Target, a DUF3568 family protein from Methylobacillus sp. MM3 (possibly a single domain of it): MPLGVTALGVGGSTAVSHTLNGITYRTFTASSGKVKHAALAALNRMEIKIVSTTKQDKTEILNATASGRTIQVQLEPLTSNTTRMRVTATNGGLIYDSATATEIILQTERMMEGSA

Starting binder, a nanobody (VHH): QVQLQESGGGLVQPGGSLRLSCAASGFTTDNYIMGWFRQAPGKEREFVAASDPALGTTNYADSVKGRFTISTDNAKNTVYLQMNSLNSGDTAVYYCAAREYYTRGGLTIPLPVYWGQGTQVTVSS

Modelled complex:
């Protein structure tokens, strides 16, 4: 997944270094439907607007935007009770913002803890 | 190898305008994003604007919305940044950036980012 280059999307290089920086993931012990519900609540709380949702095979993809950020959330069911959440946030599709991606995952975790 | 050639930087008075250009060569796909970042002395490089012509989208930093306009000439793989109503806060080295991508299984797969060498924009007081 990571390219094994400078981890923080640092500019000033003439070569490839930033492609997968900012991809953040977390595996939840919960169904994909439950994680999706929490992720939508987290995005709403963060004032991140959903633009579209798609589904490829069993993976659900949420496309969203906020203040110059392009955001994608992937929810991949690994088992009926295990879901991998991957988040990317980029500046204009060019540079990854790993801090925003991490916050989205943390807020999703908070929404999971607050529900039963 | 993707190569980026920037031009159009210079000295301008407050309230003035400049137009930056960046021509790209070496793309291997028809799907790419081009844009601009800037870096003032002692500050981190910050996003300015980007365009994805295949999707027809543009994005701007809040600090430049309404004053800067990004546009593209896809036949020449060239992006432009029209900068109007310039002020001292716009003084920086402006870097062109480009990235290709492709789609597999509904997912967008980004390729590496390439950078230009930068062009200085100075807004004199």

The target site comprised strand residues from Val51 to Tyr96, including Asn63, Thr65, Thr70, Gln72, Thr90, Leu94 and Ile95, together with the loop residues Ser67, Gly68, Gly92 and Gly93. It combined small polar groups, glycines with accessible backbone, and hydrophobic side chains. Residues were numbered sequentially along each chain, without an antibody numbering scheme.

All structures, and all judgments of whether binding rose or fell, were computed rather than measured. Each step edited the best design so far, initially the starting nanobody, which could not be placed on the target with confidence.

## Step 1: position 33

Relative to the starting design, aspartate in place of Ile33 (CDR1) was predicted to disfavor complex formation. The edit exchanged a hydrophobic side chain for a short, charged one. Neither design had a reliable pose, so contacts could not explain the result.

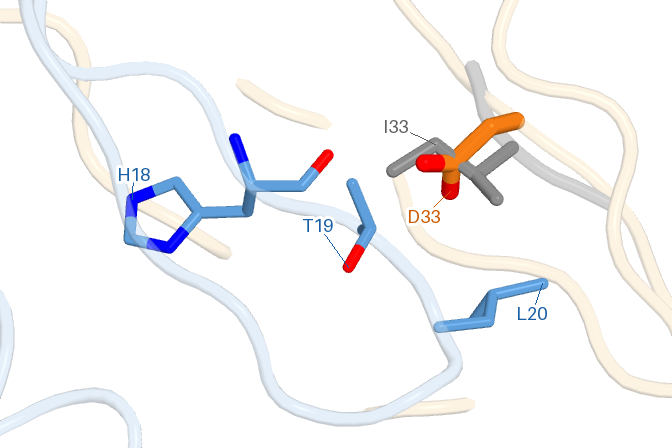
Aspartate in place of Ile33 near target His18, Thr19 and Leu20, with the old binder laid onto the new pose (old side chain gray, new orange, target residues blue). Throughout, dashed lines are the polar contacts of just the one model drawn; some don't hold up in repeat predictions, and the text doesn't count them.

## Step 2: positions 33 and 50

Following the introduction of phenylalanine in place of Ile33 and glycine in place of Ala50 (CDR2), the complex showed impaired predicted binding. One edit added aromatic bulk and the other removed a methyl group. The binder's placement remained uncertain, and their effects could not be separated.

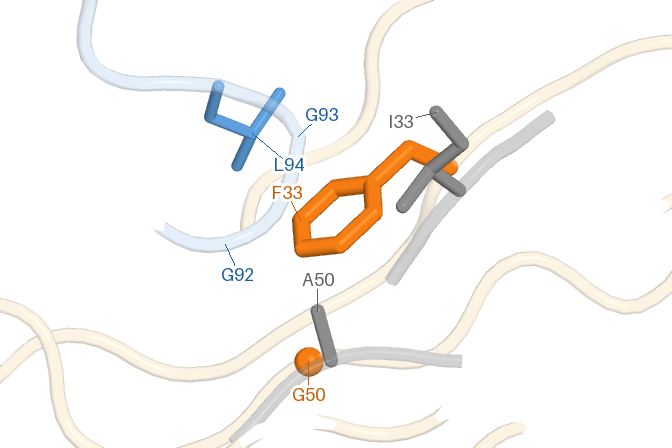
Phenylalanine in place of Ile33 and glycine in place of Ala50, with target Gly92, Gly93 and Leu94.

## Step 3: position 99

Serine in place of Arg99 (CDR3) was evaluated and was predicted to hurt binding. It removed a long, positively charged side chain, but again there was no dependable structure to interpret. The starting design was kept.

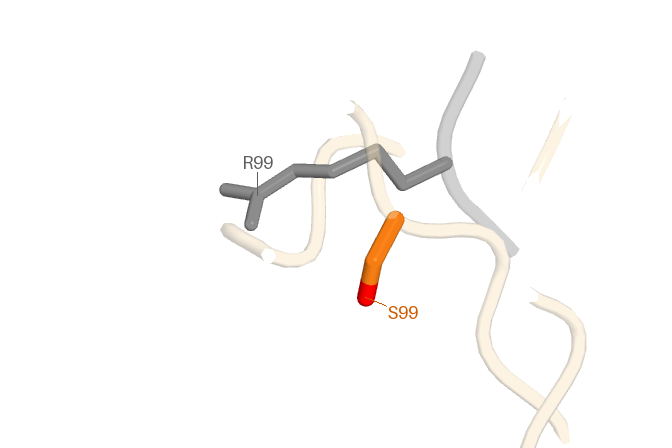
Serine in place of Arg99, with the old binder laid onto the new pose and no target residue close enough to draw.

## Step 4: positions 59 and 97

With isoleucine in place of Asn59 (CDR2) and valine in place of Ala97 (CDR3), the expected effect on affinity was beneficial. A credible pose emerged, in which Ile59 lay against target Gly68 and Gly92, and Val97 against target Leu94. Glycines leave room for a nonpolar group to approach the backbone, and valine is a natural partner for leucine. Either edit or both may have helped, and both were carried forward.

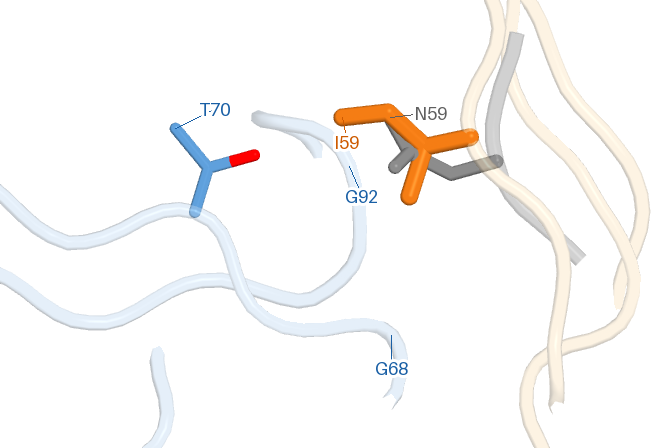
Isoleucine in place of Asn59, with target Gly68, Thr70 and Gly92.

## Step 5: position 55

The variant with phenylalanine in place of Leu55 (CDR2) showed reduced predicted binding. Leu55 had only grazed target Thr70, and with phenylalanine the binder could no longer be placed reliably. The contacts gave no clear reason, and leucine was kept.

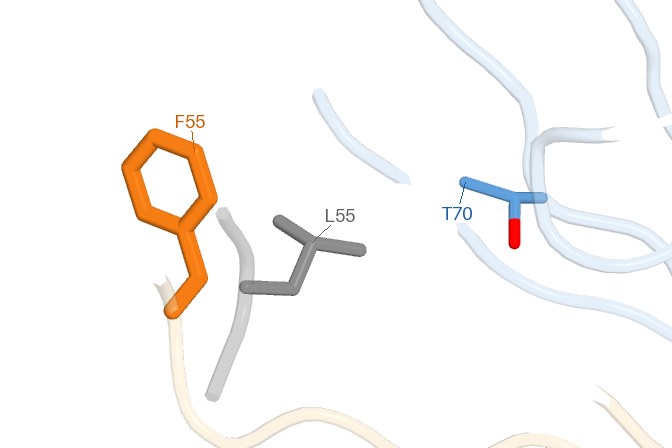
Phenylalanine in place of Leu55 near target Thr70, with the variant laid onto the earlier pose.

## Step 6: position 35

Relative to the best design so far, serine in place of Gly35 (CDR1) was predicted to disfavor complex formation strongly. Gly35 had made faint contact with target Leu94, and the variant lost its defined pose. Even a small polar side chain may have crowded the space that the leucine occupied.

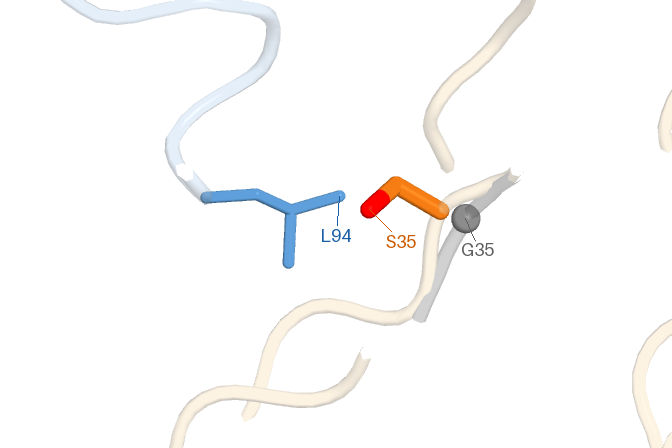
Serine in place of Gly35 near target Leu94, with the variant laid onto the earlier pose.

## Step 7: positions 50 and 101

Following the introduction of valine in place of Ala50 and histidine in place of Tyr101 (CDR3), predicted binding was severely impaired. Ala50 had rested against target Gly92, whereas Tyr101 had no consistent partner on the target. The variant had no reliable pose. Valine may have been too bulky for the close approach to Gly92, although an indirect effect of the histidine could not be excluded.

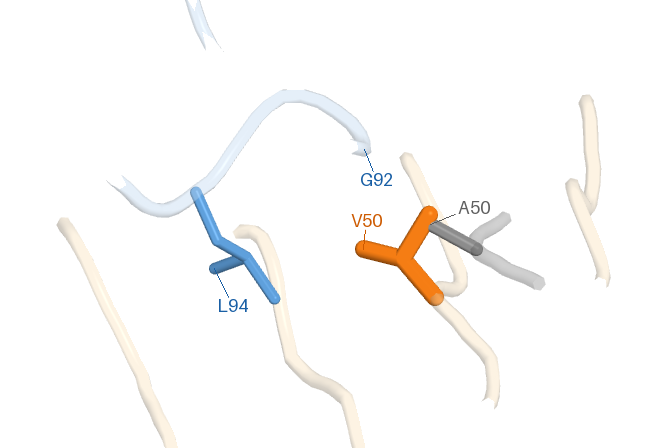
Valine in place of Ala50, with target Gly92 and Leu94.

## Step 8: position 110

Arginine in place of Pro110 (CDR3) was evaluated and was predicted to help binding greatly. Proline had contacted only target Tyr96. Arginine kept that contact, reached target Thr90 and Gly93, and hydrogen-bonded to the Gly93 backbone. Its long chain and terminal donors suit a backbone carbonyl beyond the reach of shorter residues.

Elsewhere, binder Leu107 met target Ile61, and the backbone of binder Thr108 formed a hydrogen bond with target Gln72. Removing the rigid proline may therefore also have let CDR3 settle against the strands. The edit was carried forward.

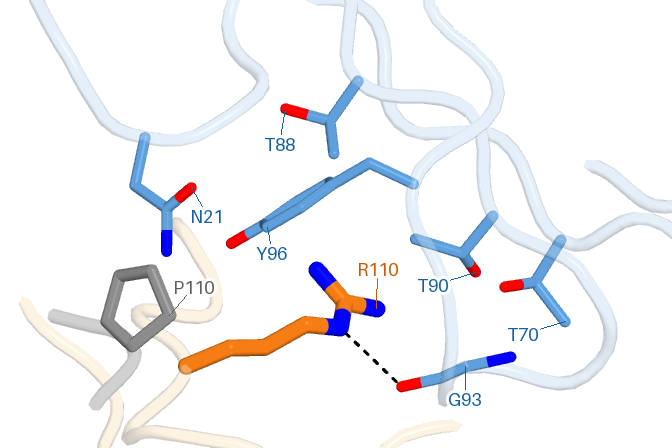
Arginine in place of Pro110, with target residues including Thr90, Gly93 and Tyr96.

## Step 9: positions 59 and 108

With leucine in place of Ile59 and isoleucine in place of Thr108 (CDR3), the expected effect on affinity was beneficial. Leu59 covered target Gly68, Thr70 and Gly92, as isoleucine had by then, and position 108 kept its backbone hydrogen bond to target Gln72. Packing was lost between binder Leu107 and Gln72, and between binder Arg110 and target Gly93. The contacts thus did not explain the gain. Both edits were carried forward.

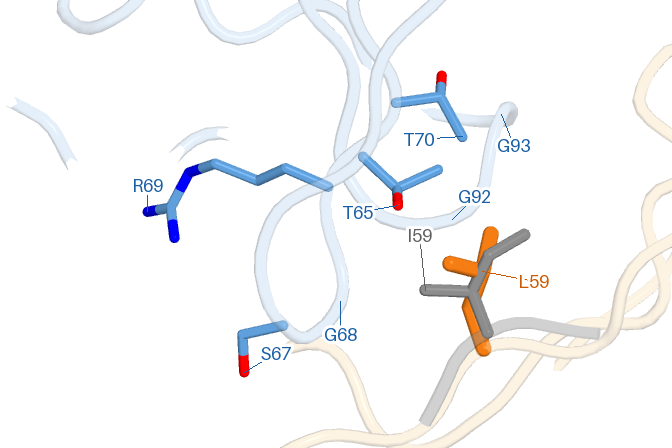
Leucine in place of Ile59, with target residues including Gly68, Thr70 and Gly92.

## Step 10: positions 59 and 110

The variant with asparagine in place of Leu59 and glycine in place of Arg110 showed greatly reduced predicted binding. Asn59 still met target Gly68 and Gly92 but no longer Thr70. Gly110 merely brushed target Tyr96, losing the Thr90 contact and the hydrogen bond to Gly93. Binder Leu107 regained target Gln72, which apparently did not compensate. Both edits thinned the interface, so neither could be held solely responsible.

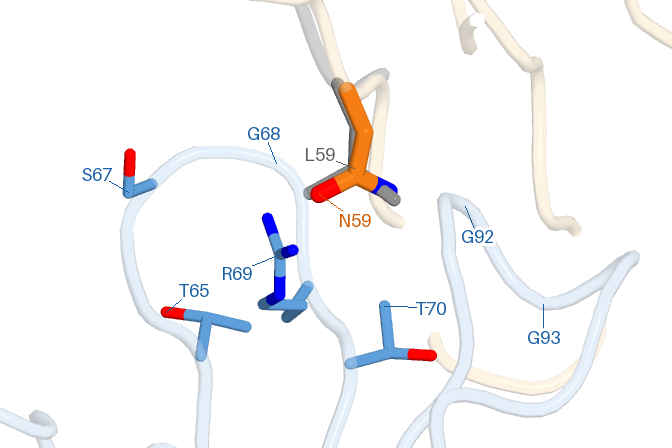
Asparagine in place of Leu59, with target residues including Gly68, Thr70 and Gly92.

## Step 11: positions 97 and 99

Relative to the best design so far, leucine in place of Val97 together with isoleucine in place of Arg99 was predicted to disfavor complex formation strongly. Both new residues contacted target Leu94, as the old ones had, and Leu97 also reached Ile95. Isoleucine, however, could not reproduce the hydrogen bond from Arg99 to the Leu94 backbone. The pose shifted, and binder Asp62 lost its hydrogen bond to target Ser67. The extra hydrophobic contact seemed a poor exchange for these polar anchors.

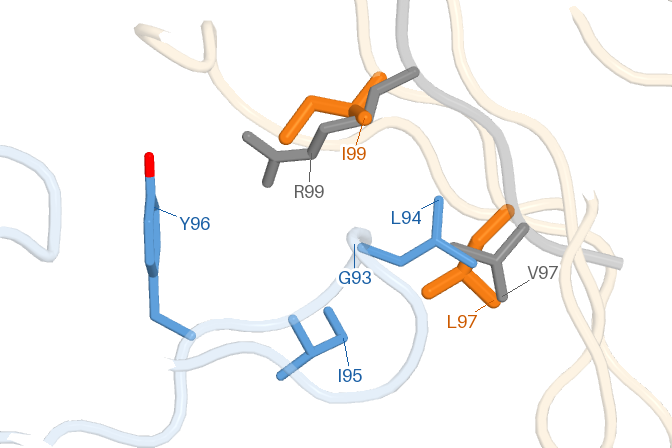
Isoleucine in place of Arg99 and leucine in place of Val97, with target Gly93, Leu94, Ile95 and Tyr96.

## Step 12: positions 99 and 105

Following the introduction of aspartate in place of Arg99 and arginine in place of Gly105 (CDR3), predicted binding was severely impaired. Arg99 had both packed against target Leu94 and bonded to its backbone, while Gly105 had lightly touched target Gln56 and Ile61. No trustworthy pose remained. Aspartate cannot normally donate a hydrogen bond to a carbonyl, and arginine at 105 may have crowded or stiffened the loop.

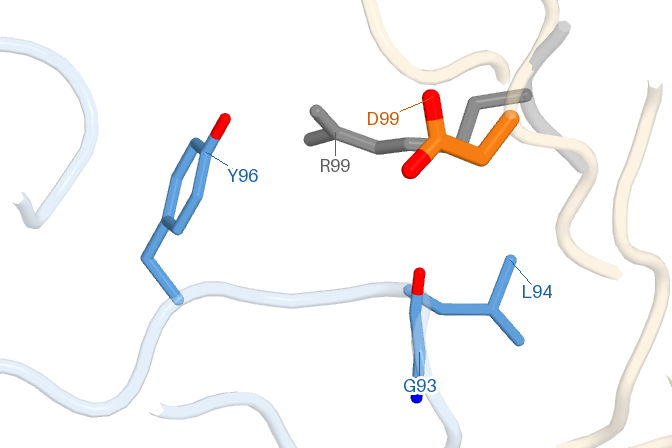
Aspartate in place of Arg99 near target Gly93, Leu94 and Tyr96, with the variant laid onto the earlier pose.

## Step 13: position 55

Phenylalanine in place of Leu55 was evaluated again and was predicted to help binding. Leucine now lay against target Asn63 and Thr70. The ring kept both and extended to target Val51, Thr65 and Gln72, plausibly because a flat group could cover these modest side chains on the strands. Binder Ile108 also gained packing against Gln72.

The same edit had been unfavorable in step 5, when Leu55 scarcely reached the target. The intervening edits at 59, 108 and 110 may have seated the binder so that the ring could be used. Phe55 was carried forward.

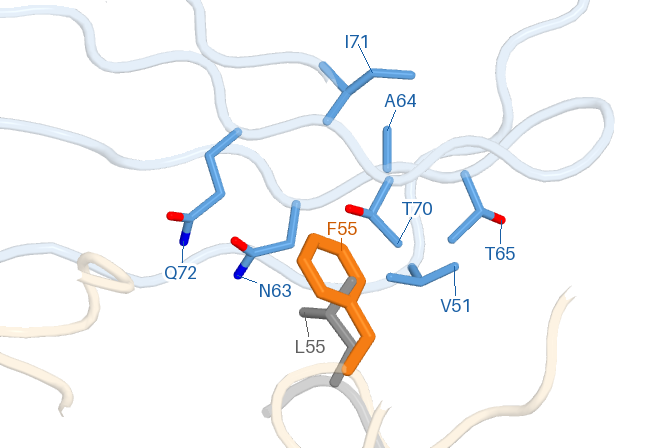
Phenylalanine in place of Leu55, with target residues including Val51, Asn63, Thr65, Thr70 and Gln72.

## Step 14: positions 97 and 110

With alanine in place of Val97 and leucine in place of Arg110, the expected effect on affinity was detrimental. Ala97 only just reached target Leu94. Leu110 kept target Tyr96 but lost Thr90 and the hydrogen bond to Gly93. Binder Phe37 gained contact with target Asn91, but the losses at one or both edited positions probably outweighed it.

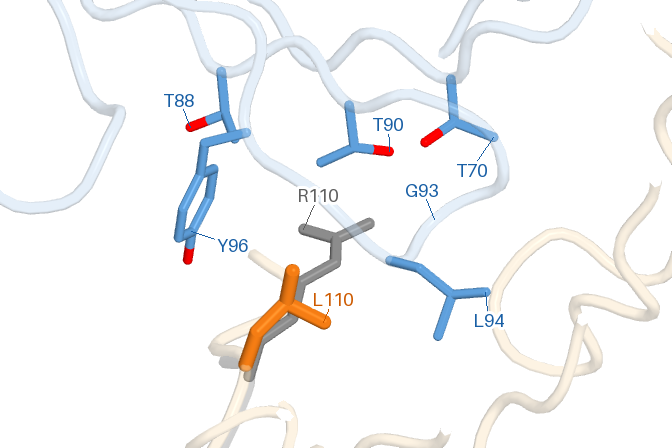
Leucine in place of Arg110, with target residues including Thr90, Gly93 and Tyr96.

## Step 15: position 98

The variant with tyrosine in place of Ala98 (CDR3) showed greatly reduced predicted binding. Like alanine, tyrosine made only marginal contact with target Leu94. Binder Phe37 gained target Asn91, but Phe55 lost target Val51, Asn63 and Thr65. The added bulk may have disturbed the binder's seating while contributing little contact itself.

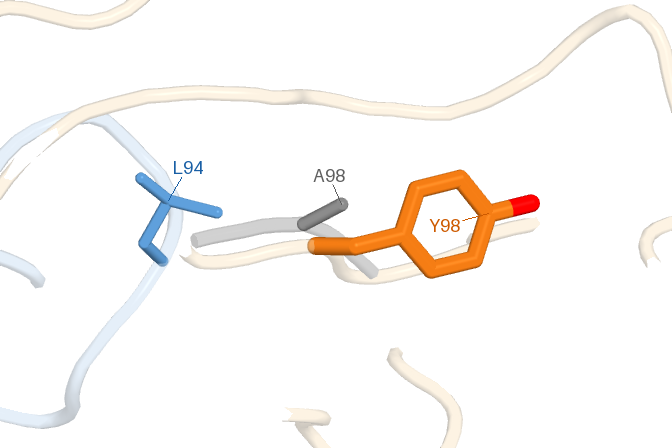
Tyrosine in place of Ala98, with target Leu94.

## Step 16: position 33

Relative to the best design so far, arginine in place of Ile33 was predicted to disfavor complex formation strongly. It kept the contacts of isoleucine with target Gly93 and Leu94, and added packing and a hydrogen bond to the backbone of target Gly92. Binder Phe37 also met target Asn91. Yet Phe55 again lost target Val51, Asn63 and Thr65. Accommodating a long, charged side chain here apparently cost more than the new bond returned.

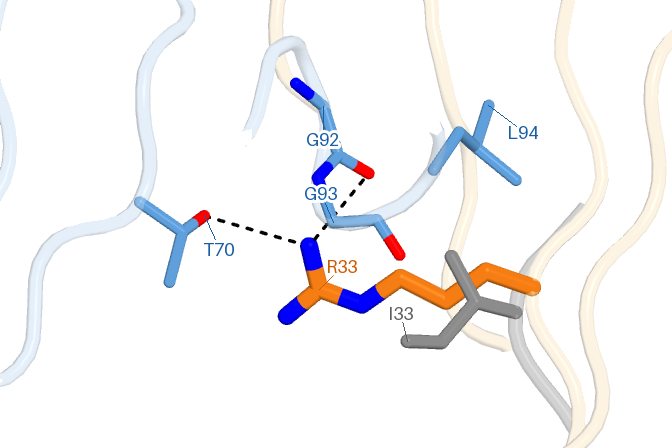
Arginine in place of Ile33, with target Thr70, Gly92, Gly93 and Leu94.

## Step 17: position 108

Following the introduction of arginine in place of Ile108, predicted binding was severely impaired. The backbone hydrogen bond to target Gln72 disappeared, leaving only a glancing contact, and binder Phe55 also lost Gln72. Threonine and isoleucine had both supported that bond. Both branch close to the backbone and favor extended conformations, which may have kept the loop aligned.

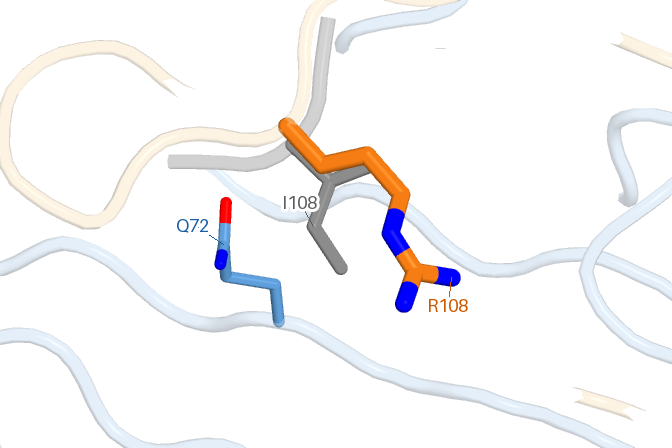
Arginine in place of Ile108, with target Gln72.

## The best design and the target's preferences

The best design overall came from step 13 and carried Phe55, Leu59, Val97, Ile108 and Arg110. It had a confidently modelled interface and far better predicted binding than the start.

Final sequence: QVQLQESGGGLVQPGGSLRLSCAASGFTTDNYIMGWFRQAPGKEREFVAASDPAFGTTLYADSVKGRFTISTDNAKNTVYLQMNSLNSGDTAVYYCVAREYYTRGGLIIRLPVYWGQGTQVTVSS

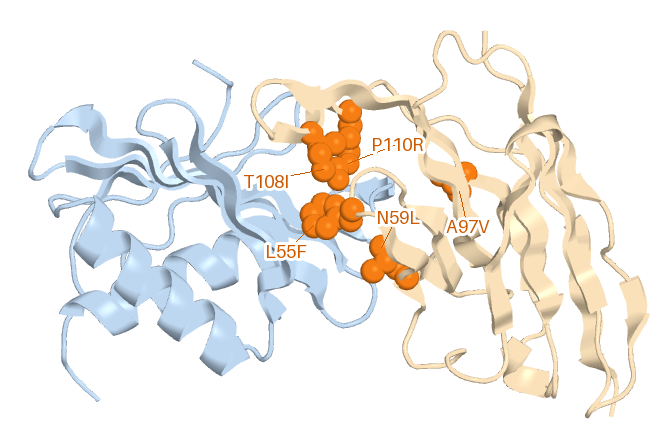
The whole final complex, with the target pale blue, the binder pale orange and side chains that differ from the start as orange spheres.

The predictions favored a hydrophobic cradle around target Leu94 and Ile95, formed by binder Ile33, Val97 and Val113 and the framework residues Phe37 and Trp115. Target Gly68 and Gly92 suited nonpolar cover from binder Leu59 and Phe47, with the small Ala50 against Gly92. Arginines at binder positions 99 and 110 supplied both packing and hydrogen bonds to the backbone of target Leu94 and Gly93, respectively. Target Gln72 bonded to the backbone of binder Gly106 and Ile108, and a branched residue was preferred at 108. An aromatic ring at 55 was favored over the strands, but only once the rest of the interface was in place.

The predictions argued against replacing either arginine, placing charge at 33 or 108, and enlarging Gly35, Ala98 or, less certainly, Ala50. They also disfavored edits that gained a local contact while pulling Phe55 away from the strands.